Changing a nanobody against profilin

The target was profilin from Osteoglossocephalai.

Target sequence: MNQFHNLINDCLIDTKHVESAAILVAKTATVTAASARFQVLPSQAQMFVDAFKNTTLTRERGFHFQDKAYACVRADRNSIYCKYATRGLIMVKTALYIIVATYNDSMYPSVCVEAVEKLAVYLKEKGK

Starting nanobody, numbered sequentially along the chain: QVQLQESGGGLVQAGGSLRLSCAASGSTISDYEMGWYRQAPGKQRELVAVIFFELTHYADSVKGRFTISRDNAKNTVYLQMDSLRPEDTAVYYCNAKNPFSRSRQYWGQGTQVTVSS

Predicted starting complex, target first:
Amino acid sequence: MNQFHNLINDCLIDTKHVESAAILVAKTATVTAASARFQVLPSQAQMFVDAFKNTTLTRERGFHFQDKAYACVRADRNSIYCKYATRGLIMVKTALYIIVATYNDSMYPSVCVEAVEKLAVYLKEKGK
Amino acid sequence: QVQLQESGGGLVQAGGSLRLSCAASGSTISDYEMGWYRQAPGKQRELVAVIFFELTHYADSVKGRFTISRDNAKNTVYLQMDSLRPEDTAVYYCNAKNPFSRSRQYWGQGTQVTVSS
């Protein structure tokens, strides 16, 4: 288990407001760690990377993932927030990585987003 | 500094509808988590709904009946309350907090909602 698994568990899952999470290498679109039972296929990892390449299009079209058509509520250079009813999908990009997280209807979106953004700041401070 | 002013409360029959408004001034609220909380006599204040950007969360007791929304151009948050029940009777408070600054949050003065049977 690499250090990214520990970061996912300690910084995201343990908040109780992140249902699933993964950390991707942005350059190669590869999953470097994921929370238990969160399966991100290589094609899906590439879709997360591609969402940041044209954020205007992502904002307009939303984001389809695992049979859900998420509406995009924020898309800028480093942060994409999406919702599907009362569920959500949060993506935050650092220099080297993309952090992906979901939350369900029993979870607070602001706590999920805050946890992901804090982890992103931590990685950026480490040069990543 | 953020100042919050609720409006739209009143007396309504069970099964009816009300729309609460929370007008914010002093700062834009687009980056804030905005929320509605309520307090019935003799009870603790409880969450009703929160919105952060367009991401929402509802208390189980109001899911499917209440809808929170925001209009950033008007710096205003709304609570649409449908299928009202007598147990929804309470003072409803608007709340604003920055999720990245745990020590700073703001409350309105509250608006009374009374649902008659």

All structures and binding effects described here were predicted by computation, and none was measured.

The first trial made the change F52N in the nanobody's CDR2, and predicted affinity fell sharply. F52 had rested against S110 and V113 on a target helix, whereas the asparagine variant could not be placed reliably on the target. A small polar amide was probably a poor substitute for a ring covering the nonpolar valine.

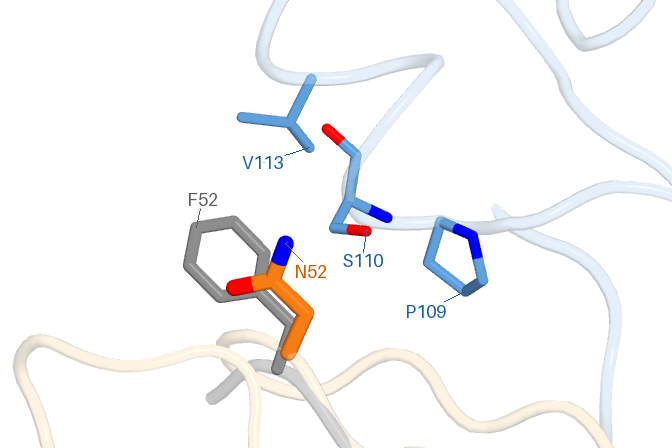
F52N laid onto the earlier design's pose, with the old side chain in gray, the new one in orange and target residues P109, S110 and V113 in blue. Here and below, any dashes link polar atoms that lie close in one sampled model; the discussion ignores those that don't recur across predictions.

L55F, also in CDR2, was computed to be strongly unfavorable. The leucine had nestled among the target's V73, K83, Y103 and P109, and with phenylalanine no dependable binding arrangement emerged. Both side chains are hydrophobic, so the likely problem was shape: a broad, rigid ring may not have fitted the space.

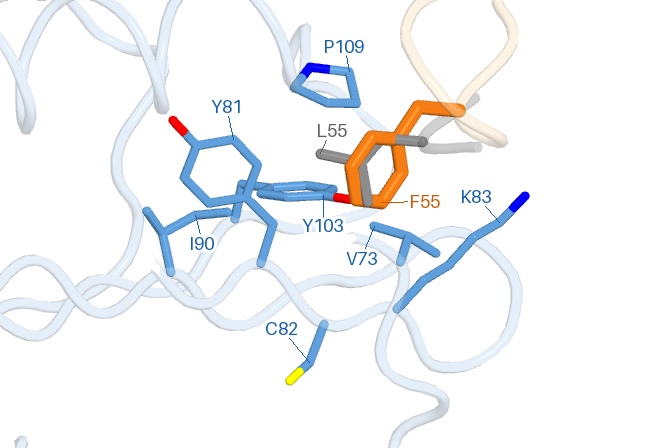
L55F with target residues including V73, K83, Y103 and P109.

With L55M, the modelled interaction got stronger, and this variant became the template, the design on which further changes were made. Methionine kept the contacts with target V73, Y103 and P109 and exchanged K83 for Y81, while the nanobody's H57 lost touch with target P109. An unbranched, flexible side chain could plausibly follow the contours of this site better than leucine or phenylalanine while remaining nonpolar.

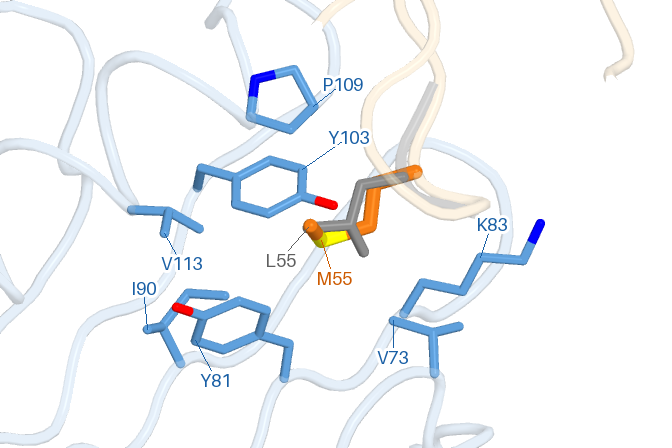
L55M with target residues including V73, Y81, K83, Y103 and P109.

V50A/F53L/F100Y, spanning CDR2 and CDR3, lowered predicted affinity and was not kept. Alanine gave up V50's glancing contact with target Y108. At position 53, leucine lay against the target's V73 and Y81, where phenylalanine had met R74 and Y81. Y100 stayed against target V113 and E117 and added a hydrogen bond to Y81, while the nanobody's P99 lost contact with target S110. The new bond may not have made up for the lost packing, though the effects of the three changes could not be separated.

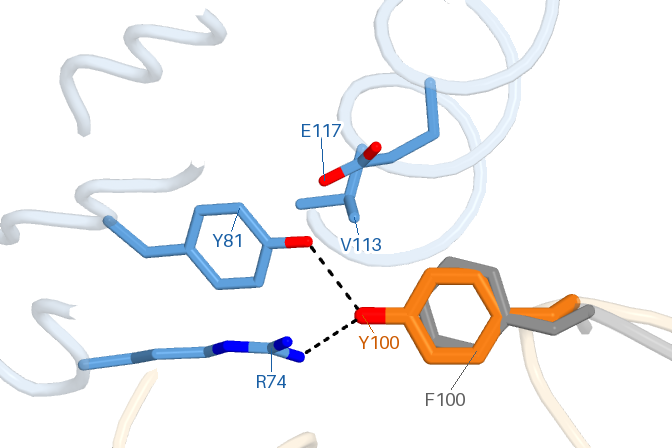
F100Y with target residues R74, Y81, V113 and E117.

H57I in CDR2 made the modelled interaction much weaker. The histidine had lain along a target loop, touching S106, M107 and Y108 and hydrogen bonding to the backbone of D105 and M107. The isoleucine variant had no trustworthy placement. Its side chain cannot form hydrogen bonds, which suggested that this exposed stretch of backbone needed a polar partner.

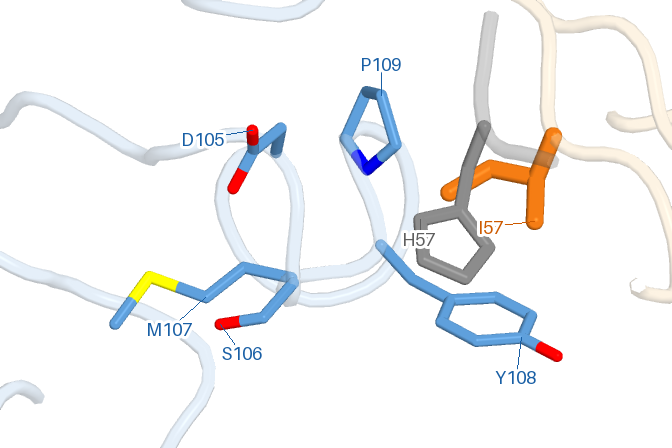
H57I with target residues D105, S106, M107, Y108 and P109.

The next trial combined a CDR1 change with two in CDR2, E33L/V50I/F53D, and was computed to be highly unfavorable. In the template, E33 had hydrogen bonded to target S110, V50 had grazed target Y108, and F53 had leaned on target R74 and Y81. How the variant would sit was uncertain. Losing either the hydrogen bond or the ring could have been responsible, and any attraction between the aspartate and target R74 was apparently not enough to compensate.

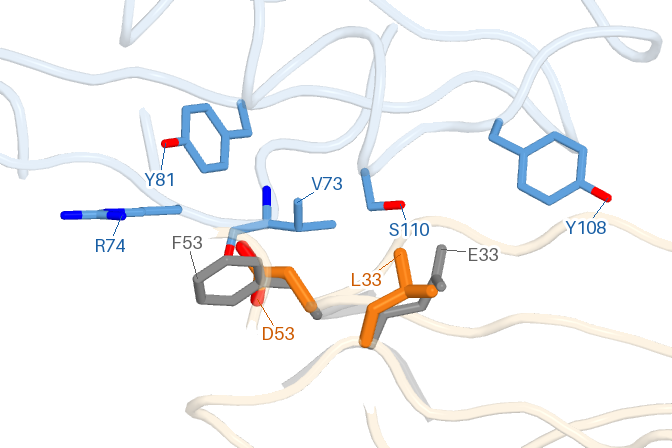
F53D and E33L laid onto the earlier design's pose, with target residues V73, R74, Y81, Y108 and S110.

With E33H/V50Y/P99Y, one change in each CDR, predicted affinity dropped steeply. The nanobody's E33 and P99 had both touched target S110, and V50 had just reached target Y108, but the variant yielded no reliable complex. Three new aromatic rings may have crowded this part of the interface, although no single change could be blamed.

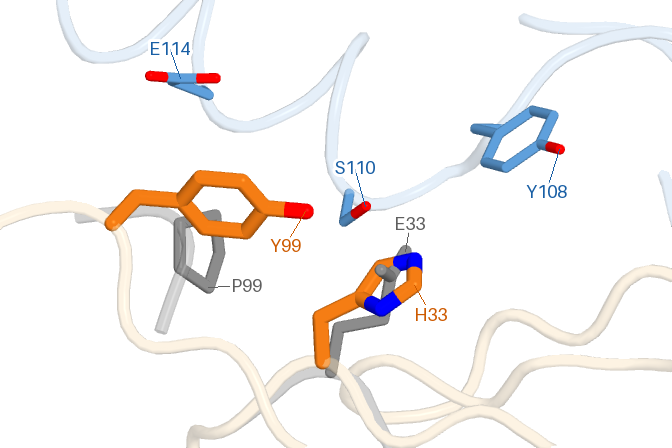
P99Y and E33H laid onto the earlier design's pose, with target residues Y108, S110 and E114.

P99E alone, in CDR3, was computed to be unfavorable. Proline had sat against target S110, whereas glutamate brought a negative charge close to target E114. Repulsion was a likely contributor, and the loop may also have missed the restraint that proline places on the backbone.

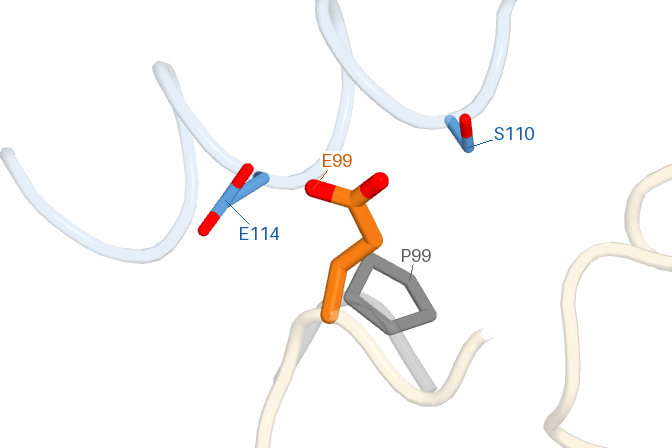
P99E with target residues S110 and E114.

F53Y in CDR2 raised predicted affinity and joined L55M in the template. Tyrosine preserved the ring's contacts with the target's R74 and Y81, reached V73 as well, and formed a hydrogen bond to R74. It seemed well suited to these target strands, where nonpolar surface lay beside a charged group that a hydroxyl could engage.

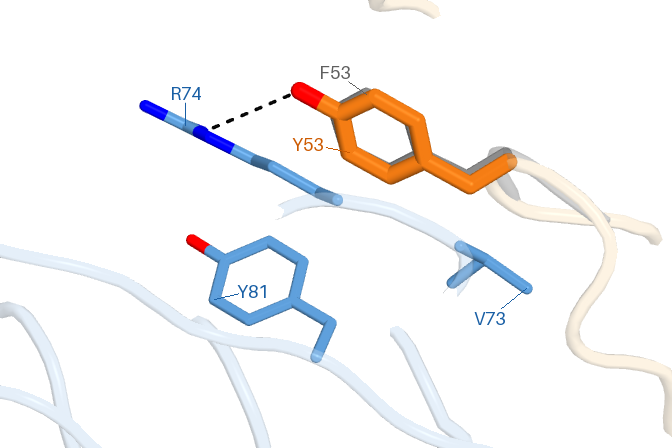
F53Y with target residues V73, R74 and Y81.

At the neighboring position, F52H weakened the modelled interaction greatly. Histidine still touched target S110 and V113, as phenylalanine had, although the nanobody's F100 lost its contact with V113. So small a shift did not fully explain so large an effect. Together with F52N, it suggested that this spot needed a hydrophobic side chain, and that a smaller, polar ring would not serve.

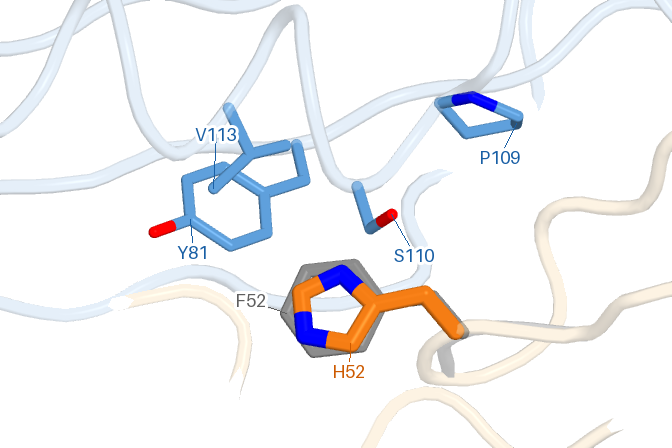
F52H with target residues Y81, P109, S110 and V113.

Y53K brought a large fall in predicted affinity. Tyrosine had covered target V73, R74 and Y81 and hydrogen bonded to R74, while the lysine variant's position on the target was left unresolved. The change removed the flat ring and presumably put a positive charge beside the arginine, either of which could have been costly.

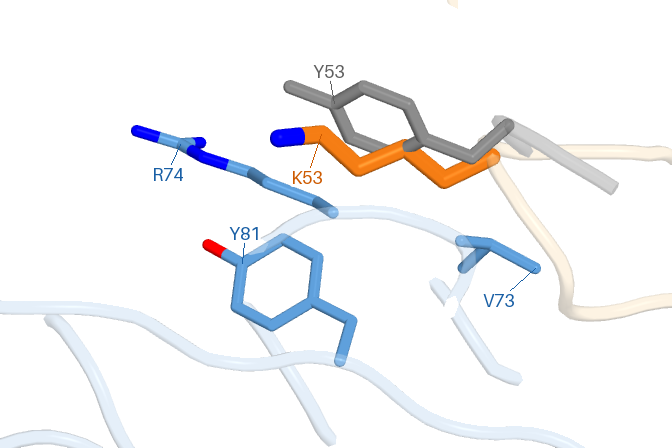
Y53K laid onto the earlier design's pose, with target residues V73, R74 and Y81.

Y58L, at the end of CDR2, left predicted affinity about the same, and the template kept its tyrosine. Y58 had touched T86 in a target loop, whereas leucine found no lasting partner, and the nanobody's H57 also stopped resting against target M107. These contacts appeared to contribute little.

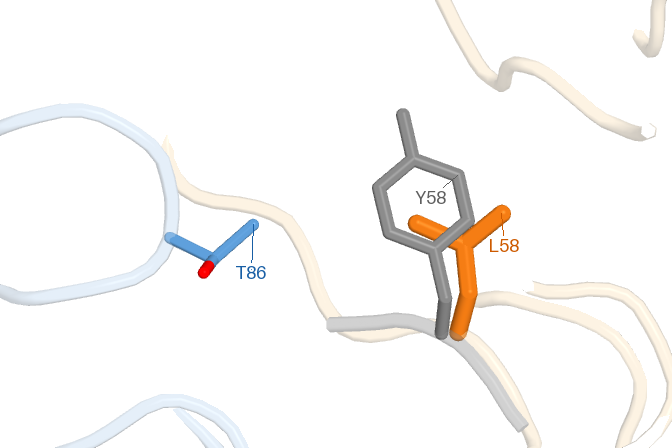
Y58L with target residue T86.

With P99N in CDR3, the modelled interaction got weaker. Proline in this template only brushed target S110 and E114, and asparagine did the same, but the adjacent F100 lost contact with target V113. Proline's value may therefore have been indirect, holding the loop in a shape that presented F100 to the helix.

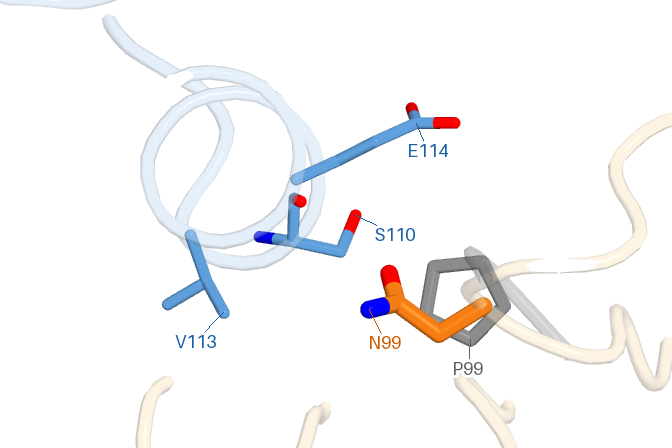
P99N with target residues S110, V113 and E114.

Y32I/H57K/S103R, with a change in each CDR, was computed to be favorable, and all three changes entered the template. Nanobody positions 32 and 103 had no persistent contact with the target before or after. K57 hydrogen bonded to the backbone of target S106, replacing histidine's bonds to D105 and M107, and remained against M107 and Y108. Elsewhere, the nanobody's Y53 lost its hydrogen bond to target R74. Unlike isoleucine, lysine offers a hydrogen bond donor at the end of its carbon chain, making it a plausible source of the gain, but no variant tested it alone.

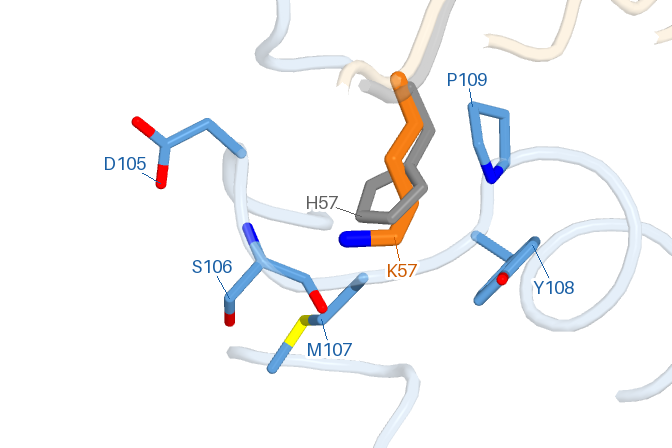
H57K with target residues D105, S106, M107, Y108 and P109.

Y53R in CDR2 was computed to be very unfavorable. The tyrosine had still lain across target V73, R74 and Y81, and with arginine there was no convincing bound arrangement. The result echoed Y53K and supported the idea that a long, positive side chain near target R74 could not replace an aromatic ring.

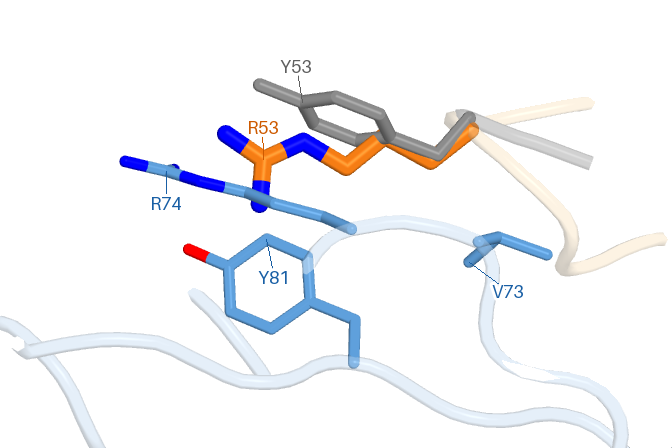
Y53R laid onto the earlier design's pose, with target residues V73, R74 and Y81.

With T28S/N98D/P99I, in CDR1 and CDR3, predicted affinity fell. Positions 28 and 98 made no consistent target contact in either design. Isoleucine extended proline's contact with target S110 to V113 and E114, and Y53 regained its hydrogen bond to target R74. However, Y58 parted from target T86, and framework residue K63 lost its salt bridge with target D105. The nanobody may have shifted, gaining at one edge and losing at another, though which change was responsible remained open.

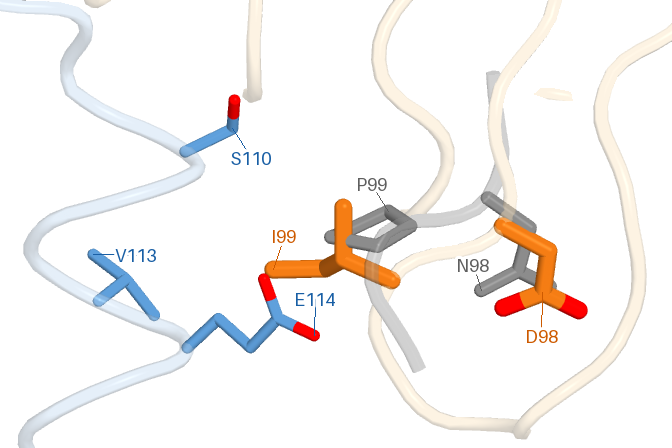
P99I and N98D with target residues S110, V113 and E114.

M55Q in CDR2 made the modelled interaction far weaker. Methionine had been surrounded by the target's V73, Y81, Y103 and P109, and the glutamine variant could not be positioned with any certainty. The two side chains are similar in length and flexibility, so the probable cost was burying a polar amide in largely nonpolar surroundings.

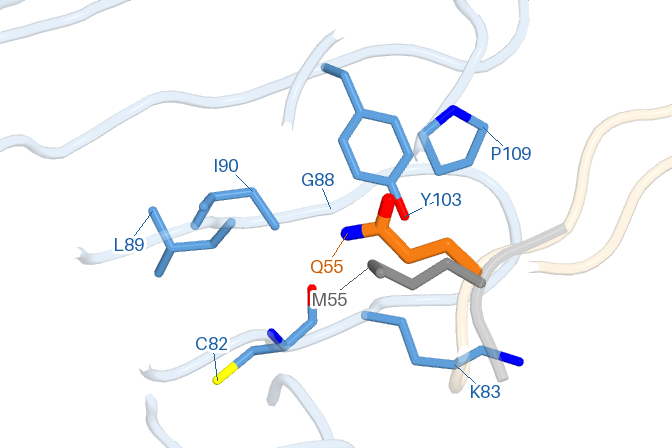
M55Q with target residues including K83, I90, Y103 and P109.

The best design overall carried Y32I/F53Y/M55 in place of L55/H57K/S103R, that is, the changes from the three trials that were kept. Its predicted affinity was far higher than that of the starting nanobody, and its interface was modelled with confidence.

Final sequence: QVQLQESGGGLVQAGGSLRLSCAASGSTISDIEMGWYRQAPGKQRELVAVIFYEMTKYADSVKGRFTISRDNAKNTVYLQMDSLRPEDTAVYYCNAKNPFSRRRQYWGQGTQVTVSS

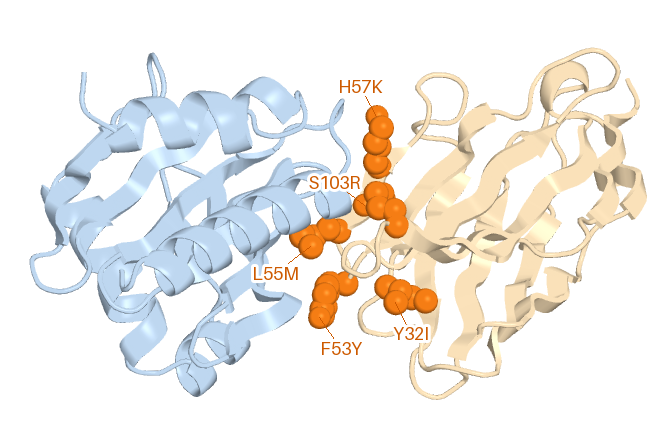
The whole final complex, with the target in pale blue, the nanobody in pale orange and the side chains that differ from the start as orange spheres.

Against this profilin, the predictions favored an interface carried mainly by CDR2. Position 52 did best with hydrophobic phenylalanine over target S110 and V113, and position 53 with an aromatic ring, preferably tyrosine, across target V73, R74 and Y81. Position 55 favored flexible, nonpolar methionine among target V73, Y81, Y103 and P109. Position 57 appeared to need a hydrogen bond donor, such as lysine or histidine, for the target backbone from D105 to M107. Around this core, proline at 99 was preferred in every comparison, and Y58 was replaceable by leucine. The nanobody's E33, K63 and F100 supplied a hydrogen bond, a salt bridge and contact with the helix, though none was tested alone.

The predictions argued against polar replacements at nanobody position 52, a rigid ring or an amide at 55, and a purely hydrophobic side chain at 57. They also disfavored like charges close together: a positive residue at 53 beside target R74, or a negative one at 99 beside target E114.